Recognition of a MarR-type helix-turn-helix protein by a minibinder

The surface covered by this binder is mostly helical, with a stretch of aromatic and aliphatic side chains at one end and a charged, arginine-rich region at the other. It belongs to an HTH marR-type domain-containing protein from Actinomycetes. All structures and binding outcomes described here are computed, not measured.

Target sequence: MTERDDFWLEEDELAAFMSLMSVNVRLTNILDAQLRDDAKLSFFEYTVLSRLSEAENHEMRMRDLAITANGSLSRLSQVVTRLERQGWVVRRPCPNDGRTTMAHLTDSGWDKVVETAPGHAKQARRSVIDNLTRAQIHQMTQINERIIKAIEADERYGGRY

Starting binder, 63 residues: GMTFDEILEILFDLLDKAMASVGSGGSNKDKFLVFMAIVTLILQVQEMKDDAEDDEDRRRRRR

The predicted pose of the binder on its target:
């Protein structure tokens, strides 16, 4: 018996893969829609504000913050410019390294995160958690951990966040 | 014209149809390829939506 075409997904494997990818793109889209509707923030803008709110002194180096933008400093810089226009973020030179720029969350930016976070969390819960049994929640965690571990162990692409 | 959100609604409807095709006969390879093409379009439209906001901000800075 030959193993020709063993790399193509069988029907149940295809359904599982398609389901996972559909959740990935749909969940990101609904979270972005919720933030735009309720807070006038994109998903990425809220992520930036939230990361700064959790950081020591409410500030981070732009390079460290760019992790949320998959390492694209130019995309982050454009988003930060929008957040500065709203008064939520300010850029400052790093005190000991003039080539390093810090992003700092203002008091107004902090208030925006506090105001926005509950609604965002409720949307995440409604979209994912409320529709699952306790057993499904535990299985989902185990499944995702195995997939992430396999991704991180990939010899060619592993080690990318 | 259509907004990016209206385009996304159409693409998500196509995504649903592609998923429903599993088990209806035909090639799983073809179903995989069509599905991934739709996913790629969705990701592209989401990026275009973000880029449109960036372009508007750039124009405002020049005023």
């Amino acid at each position: 018996m030959t193993e020709r075409d063993d790399f193509w997904l069988e029907e149940d494997e295809l359904a599982a893969f398609m389901s996972l990818m559909s959740v990935n793109v749909r969940l990101t889209n609904i979270l972005d829609a919720q933030l735009r509707d309720d807070a006038k923030l994109s998903f990425f803008e809220y992520t930036v504000l939230s990361r700064l709110s959790e950081a020591e002194n409410h500030e981070m180096r732009m390079r460290d913050l760019a992790i949320t933008a998959n390492g694209s400093l130019s995309r982050l810089s454009q988003v930060v410019t929008r957040l500065e226009r709203q008064g939520w973020v300010v850029r400052r030179p790093c005190p000991n390294d003039g080539r390093t720029t810090m992003a700092h969350l203002t008091d107004s930016g902090w208030d925006k995160v506090v105001e926005t976070a509950p609604g965002h969390a409720k949307q995440a819960r409604r979209s994912v958690i409320d529709n699952l049994t306790r057993a499904q929640i535990h299985q989902m965690t185990q499944i995702n951990e195995r997939i992430i571990k396999a991704i991180e162990a990939d010899e060619r692409y592993g080690g990318r966040y | 014209g259509m907004t990016f959100d209206e385009i996304l609604e159409i693409l998500f409807d196509l995504l649903d149809k592609a998923m429903a095709s599993v088990g209806s006969g035909g090639s799983n390879k073809d179903k995989f390829l069509v599905f991934m093409a739709i996913v790629t379009l969705i990701l592209q439209v989401q990026e275009m939506k973000d880029d449109a906001e960036d372009d508007e901000d750039r124009r405002r800075r020049r005023r």

Each candidate is made by substitutions in the baseline, the best binder so far, and is compared with it.

The first candidate is Phe12Asp + Phe35Val. Phe12, in the binder's first helix, lies against target Val25, Arg26 and Asn29, while Phe35, in its second helix, meets target Met18 and Met21. Predicted binding is reduced. No reliable pose emerges, so the loss of two large nonpolar surfaces is only a plausible explanation.

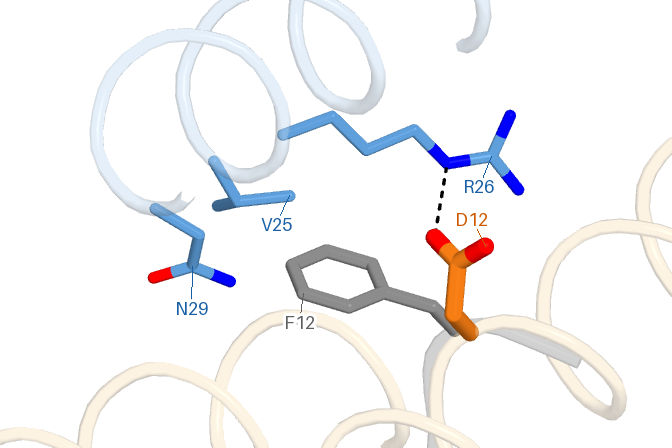
Phe12Asp beside target Val25, Arg26 and Asn29, with the old side chain gray, the new one orange and target residues blue. Throughout, dashed lines are the polar contacts of just the one model drawn; the text follows the consensus of the predictions, so the two can differ.

Val22Met + Phe35Tyr alters a loop valine that touches target Glu11, Leu14 and Met18, and adds a hydroxyl to the ring on the target methionines. The candidate underperforms in silico. Binder Met22 trades target Glu11 for Ala15, and Tyr35 hydrogen-bonds to the backbone of target Met18 but leaves Met21. The new bond may not repay the lost packing.

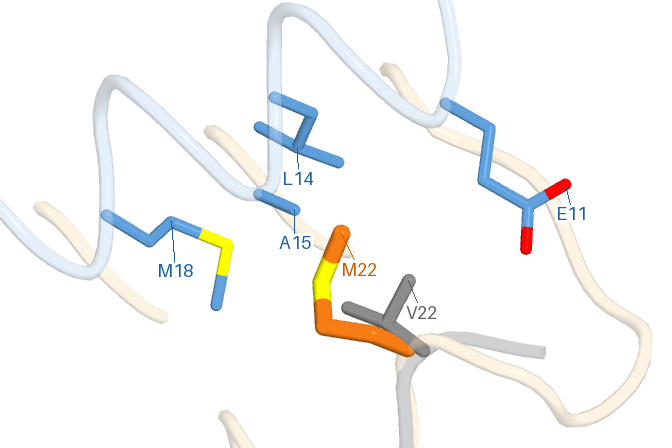
Val22Met with target Glu11, Leu14, Ala15 and Met18.

Met19Arg + Glu53Val replaces a first-helix methionine resting on target Met18, Ser19 and Ser22, and a loop glutamate paired with target Arg36 but close to Glu45. Predicted binding is improved, and this becomes the baseline. Arg19 retains target Met18, while Val53 only grazes target Arg36 and Arg82. Relief of repulsion between the glutamates may outweigh the lost salt bridge, though either substitution could be responsible.

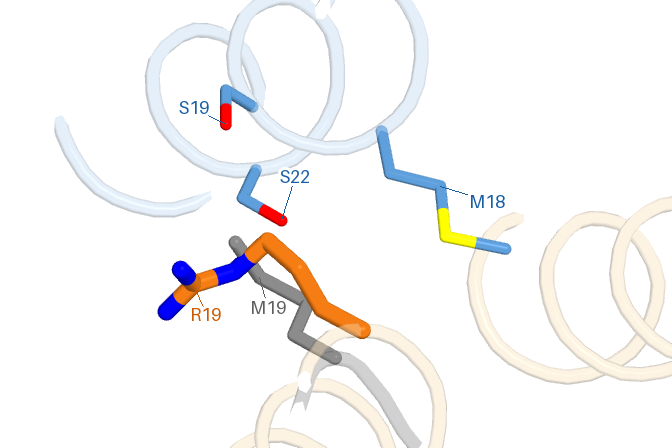
Met19Arg with target Met18, Ser19 and Ser22.

Gln46Met + Val53Phe changes two lightly engaged residues: the second-helix glutamine brushes target Val25 and Asn29, and the valine target Arg36 and Arg82. The pair is predicted to be beneficial and is carried forward. Met46 settles onto target Val25 and Asn29, and Phe53 lies against target Arg36, Lys40, Leu41 and Ser42. Both probably bury more surface, since even charged side chains offer methylene groups for a ring to cover.

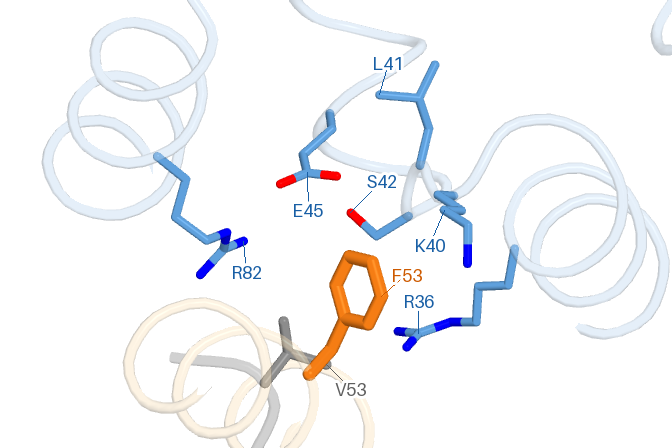
Val53Phe with target Arg36, Lys40, Leu41 and Ser42.

In Asp13Arg + Phe32Val, the first-helix aspartate scarcely reaches target Arg26, whereas the second-helix phenylalanine sits among target Trp8, Leu9, Leu14 and Phe17. The result is expected to be a weaker binder. Arg13 stays peripheral, and Val32 keeps only target Leu14, suggesting that valine is too small to span this hydrophobic cluster.

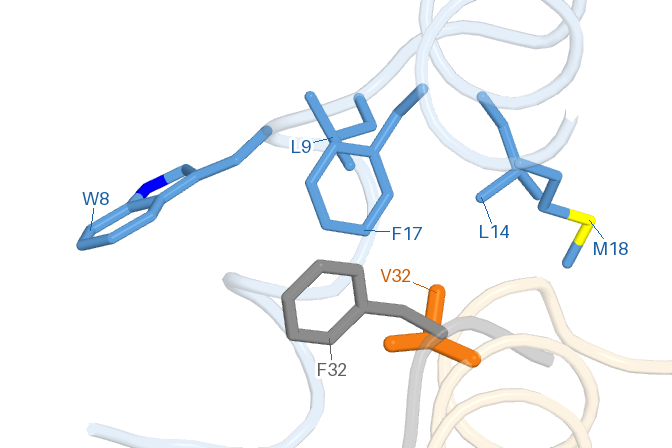
Phe32Val with target Trp8, Leu9, Leu14 and Phe17.

Phe32Leu + Phe35Val puts aliphatic side chains in place of the rings on that cluster and on target Met18 and Met21. Predicted binding is greatly reduced. Leu32 reaches the same partners as before, but Val35 loses target Met21. The contacts change little for so large an effect; shrinking neighbouring side chains together may loosen the whole patch.

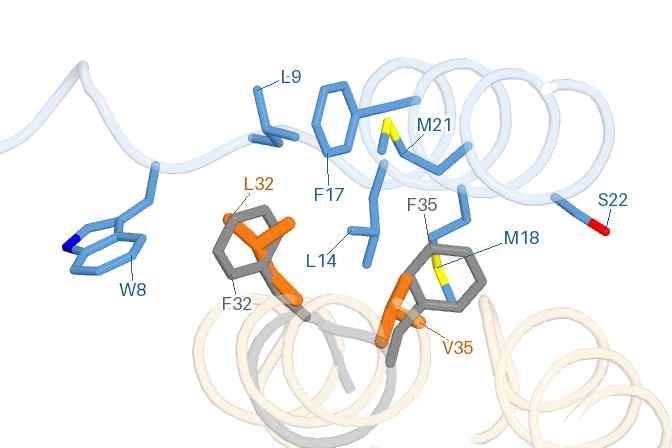
Phe32Leu + Phe35Val with target Trp8, Leu9, Leu14, Phe17, Met18 and Met21.

Phe12Leu + Arg19Phe exchanges the ring on target Val25, Arg26 and Asn29 and the arginine on target Met18. This combination is predicted to be deleterious. Leu12 holds only target Arg26, while Phe19 spreads over target Ala15, Met18 and Ser19. Broader contact at binder position 19 apparently does not make up for narrower contact at position 12.

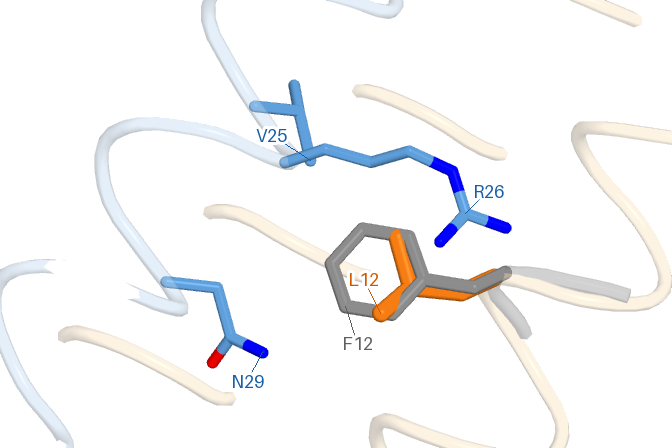
Phe12Leu with target Val25, Arg26 and Asn29.

Leu8Arg + Phe35Leu involves a first-helix leucine at the edge of target Asn29 and the ring on target Met18 and Met21. The candidate underperforms by a wide margin in silico. Arg8 hydrogen-bonds to target Asn29, and Leu35 touches target Phe17 and both methionines, but binder Lys49 loses its salt bridge to target Asp32. That loss, or a poorer fit of branched leucine than of a flat ring, may contribute.

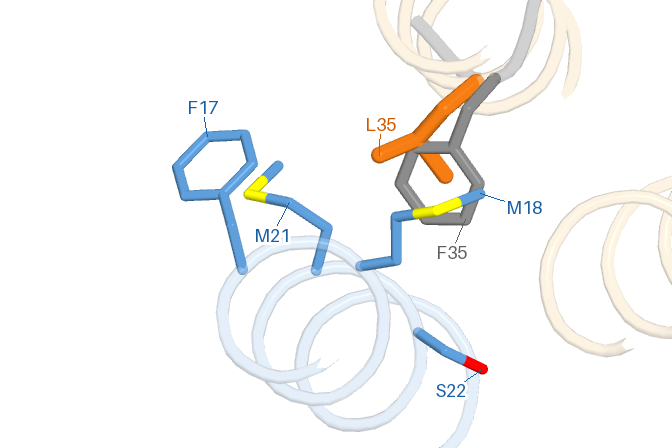
Phe35Leu with target Phe17, Met18 and Met21.

Phe12Ser + Arg58Tyr changes the ring over target Val25, Arg26 and Asn29, together with a loop arginine near the like-charged target Arg85. Predicted binding is reduced. Tyr58 rests against target Arg85, but Ser12 makes only glancing contact with target Arg26. The lost aromatic packing probably costs more than any relief of repulsion returns.

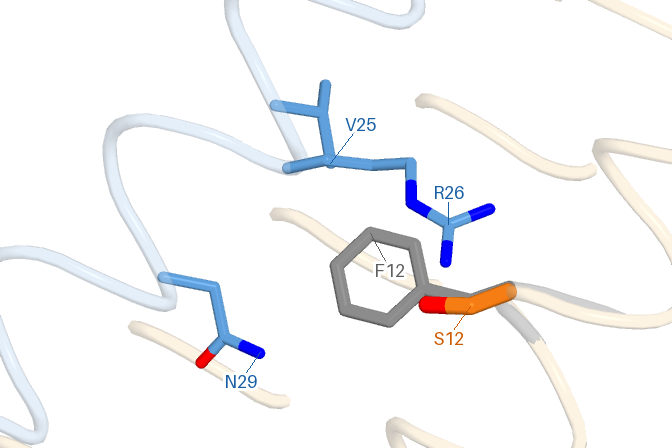
Phe12Ser with target Val25, Arg26 and Asn29.

Val22Leu + Phe32Leu modifies the valine on target Glu11, Leu14 and Met18 and the ring in the target's Trp8 cluster. A weaker binder is expected. Leu22 shifts from target Glu11 to Ala15, and Leu32 keeps target Leu14 and Phe17 while releasing Trp8 and Leu9. Leucine thus seems to cover the cluster less dependably than phenylalanine, although the loop substitution may share the cost.

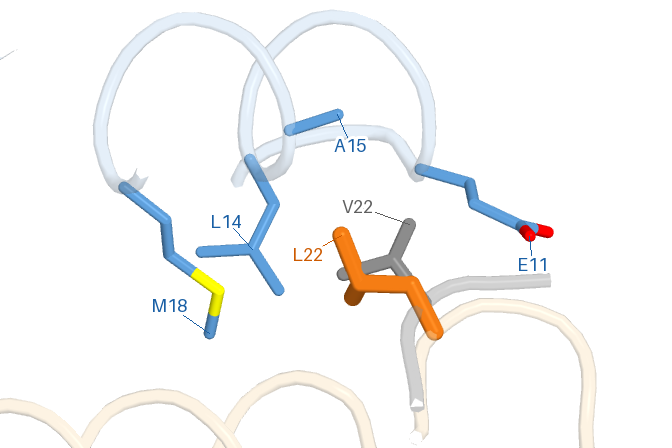
Val22Leu with target Glu11, Leu14, Ala15 and Met18.

Phe35Val + Asp54Gln replaces the ring on the target methionines and a loop aspartate that forms salt bridges with target Arg82 and Arg85. The pair is predicted to be deleterious. Val35 again touches only target Met18, and neutral Gln54 merely skims the surface. Both diminished packing and lost charge pairing are likely contributors.

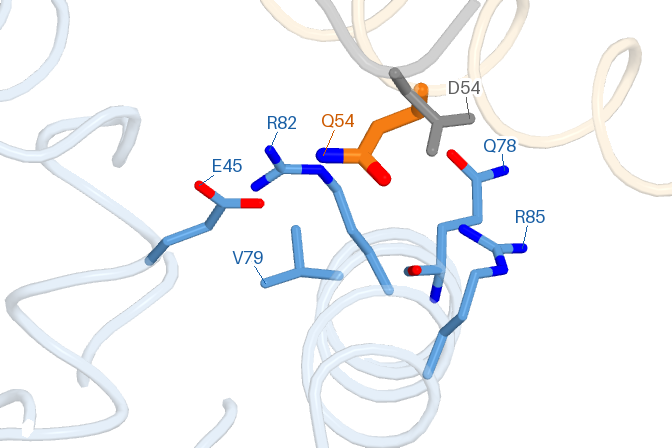
Asp54Gln with target Glu45, Gln78, Val79, Arg82 and Arg85.

Phe12Tyr + Arg19Gln adds a hydroxyl to the ring on target Val25, Arg26 and Asn29 and neutralizes the residue on target Met18. In silico, it underperforms the baseline. Tyr12 hydrogen-bonds to target Asn29 and Gln19 to target Ser22, but the ring leaves target Val25. Such bonds compete with water and may be worth less than the nonpolar contact given up.

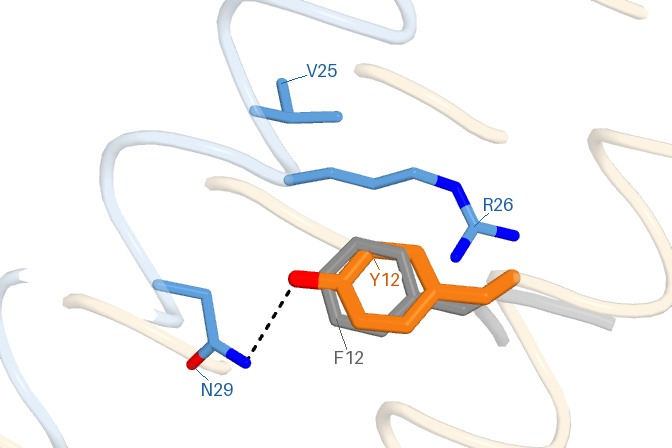
Phe12Tyr with target Val25, Arg26 and Asn29.

Leu8Ala + Phe35Leu shortens the leucine bordering target Asn29 and revisits the ring on target Met18 and Met21. Predicted binding is sharply reduced. Ala8 has no lasting contact, Leu35 meets target Phe17 and Met18, and the salt bridge from binder Lys49 to target Asp32 again disappears. Leu35 is a natural suspect, but both candidates containing it also remove Leu8, which might support the binder's own fold.

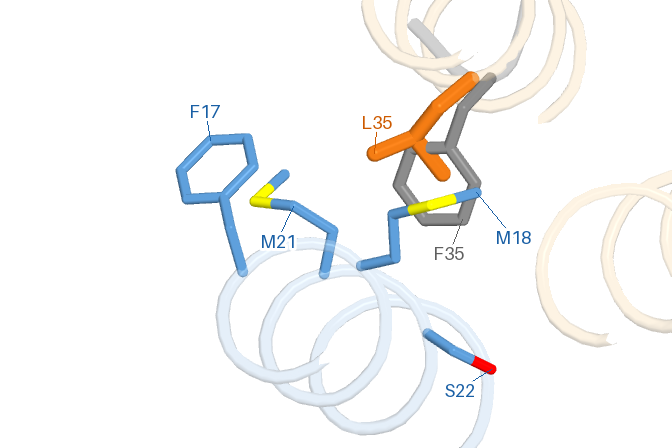
Phe35Leu with target Phe17, Met18, Met21 and Ser22.

In Lys31Val + Asp57Tyr, the second-helix lysine leans on target Leu14, and the loop aspartate lightly touches target Arg85 and Gln86. Predicted binding is essentially unchanged, and the baseline stays. Val31 adds target Met18, while Tyr57 lies along target Lys40 and hydrogen-bonds to it. Additional contacts do not necessarily bring a net gain.

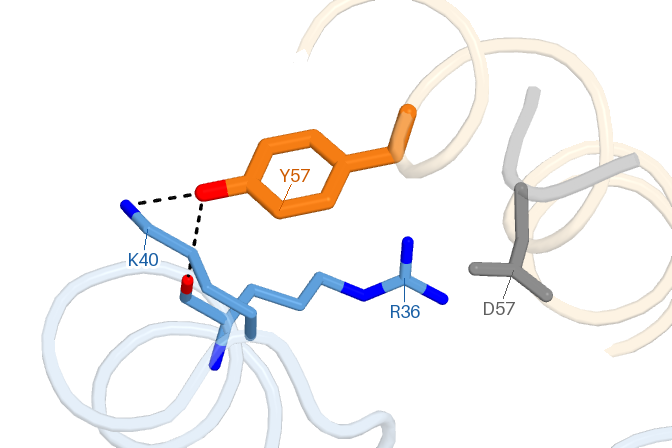
Asp57Tyr with target Arg36 and Lys40, the old binder superimposed on the new pose.

Arg61Tyr + Arg62Lys alters the binder's tail, where Arg61 lies against the like-charged target Arg85 and Arg62 has no persistent partner. The candidate outperforms in silico and becomes the baseline. Neither new residue holds a steady target contact. Elsewhere, binder Val39, Leu43 and Met46 gain packing against target Met21, Val25 and Thr28, respectively, while binder Asp50 and Asp54 lose salt bridges to target Arg36 and Arg82. Less positive charge near a basic surface may help, but the contacts do not settle the cause.

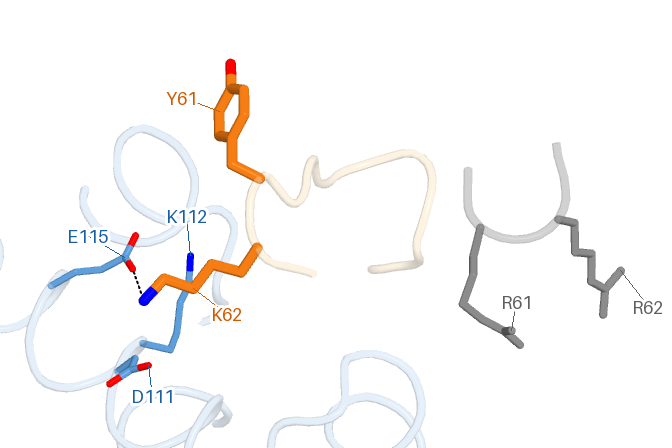
Arg61Tyr + Arg62Lys with target Asp111, Lys112 and Glu115, the old binder superimposed on the new pose.

Phe12His + Lys29Ala changes the ring on target Val25, Arg26 and Asn29 and a second-helix lysine on target Trp8. It is expected to be a much weaker binder. Ala29 still touches target Trp8, but His12 loses target Asn29 and the backbone hydrogen bond to target Arg26. Binder Val39 and Leu43 also lose their packing. The smaller, more polar ring may seat poorly, though its effect is not isolated.

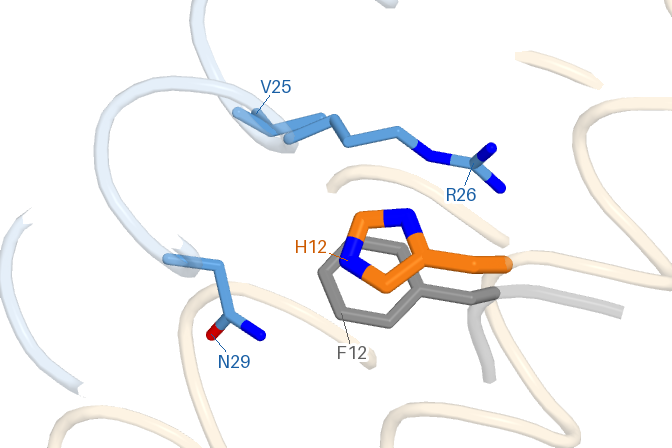
Phe12His with target Val25, Arg26 and Asn29.

Phe35Tyr + Arg60Asn alters the ring on target Met18 and Met21 and a tail arginine with no stable target contact. The substitutions are predicted to be deleterious. Asn60 remains unengaged, and Tyr35 once more bonds to the backbone of target Met18 while leaving Met21. The recurrence suggests that this site suits a wholly nonpolar ring.

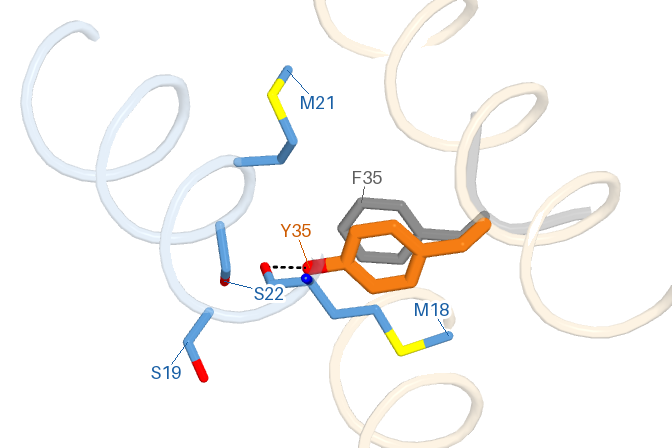
Phe35Tyr with target Met18, Ser19, Met21 and Ser22.

The best design overall is Met19Arg + Gln46Met + Glu53Phe + Arg61Tyr + Arg62Lys, with position 53 reached by way of valine. Its predicted binding is greatly improved over the start, and its interface is modelled with confidence.

Final sequence: GMTFDEILEILFDLLDKARASVGSGGSNKDKFLVFMAIVTLILQVMEMKDDAFDDEDRRRYKR

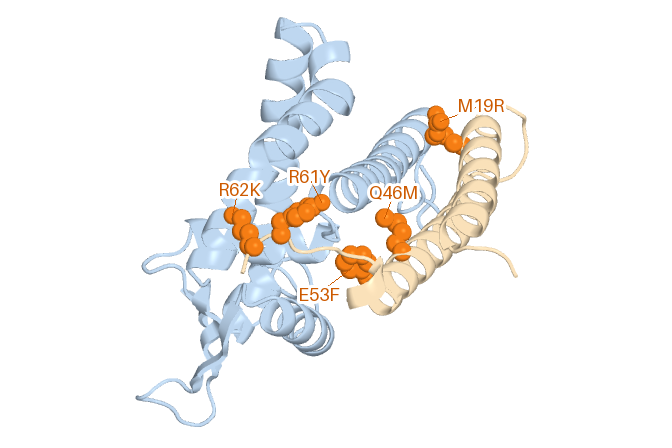
The final complex, with the target pale blue, the binder pale orange and side chains that differ from the start as orange spheres.

The predictions favor three binder phenylalanines as anchors: Phe12 on target Val25, Arg26 and Asn29; Phe32 among target Trp8, Leu9, Leu14 and Phe17; and Phe35 on target Met18 and Met21. Every candidate that makes one smaller or more polar underperforms in silico, even when new hydrogen bonds form, although each carries a second substitution. Nonpolar packing continues through binder Val39, Ile42 and Leu43, and Met46 and Phe53 are favored as a pair, ending on target Thr28 and on target Arg36, Lys40, Leu41 and Glu45, respectively.

Around these anchors, the favored design matches charges: binder Asp16 with target Arg26, binder Lys49 with target Asp32, and binder Asp50 and Asp55 with the target's Arg75, Arg82 and Arg85 patch. The predictions lean toward a less basic tail and away from an acid at binder position 53. Above all, they argue against trading the anchoring rings for aliphatic or polar side chains.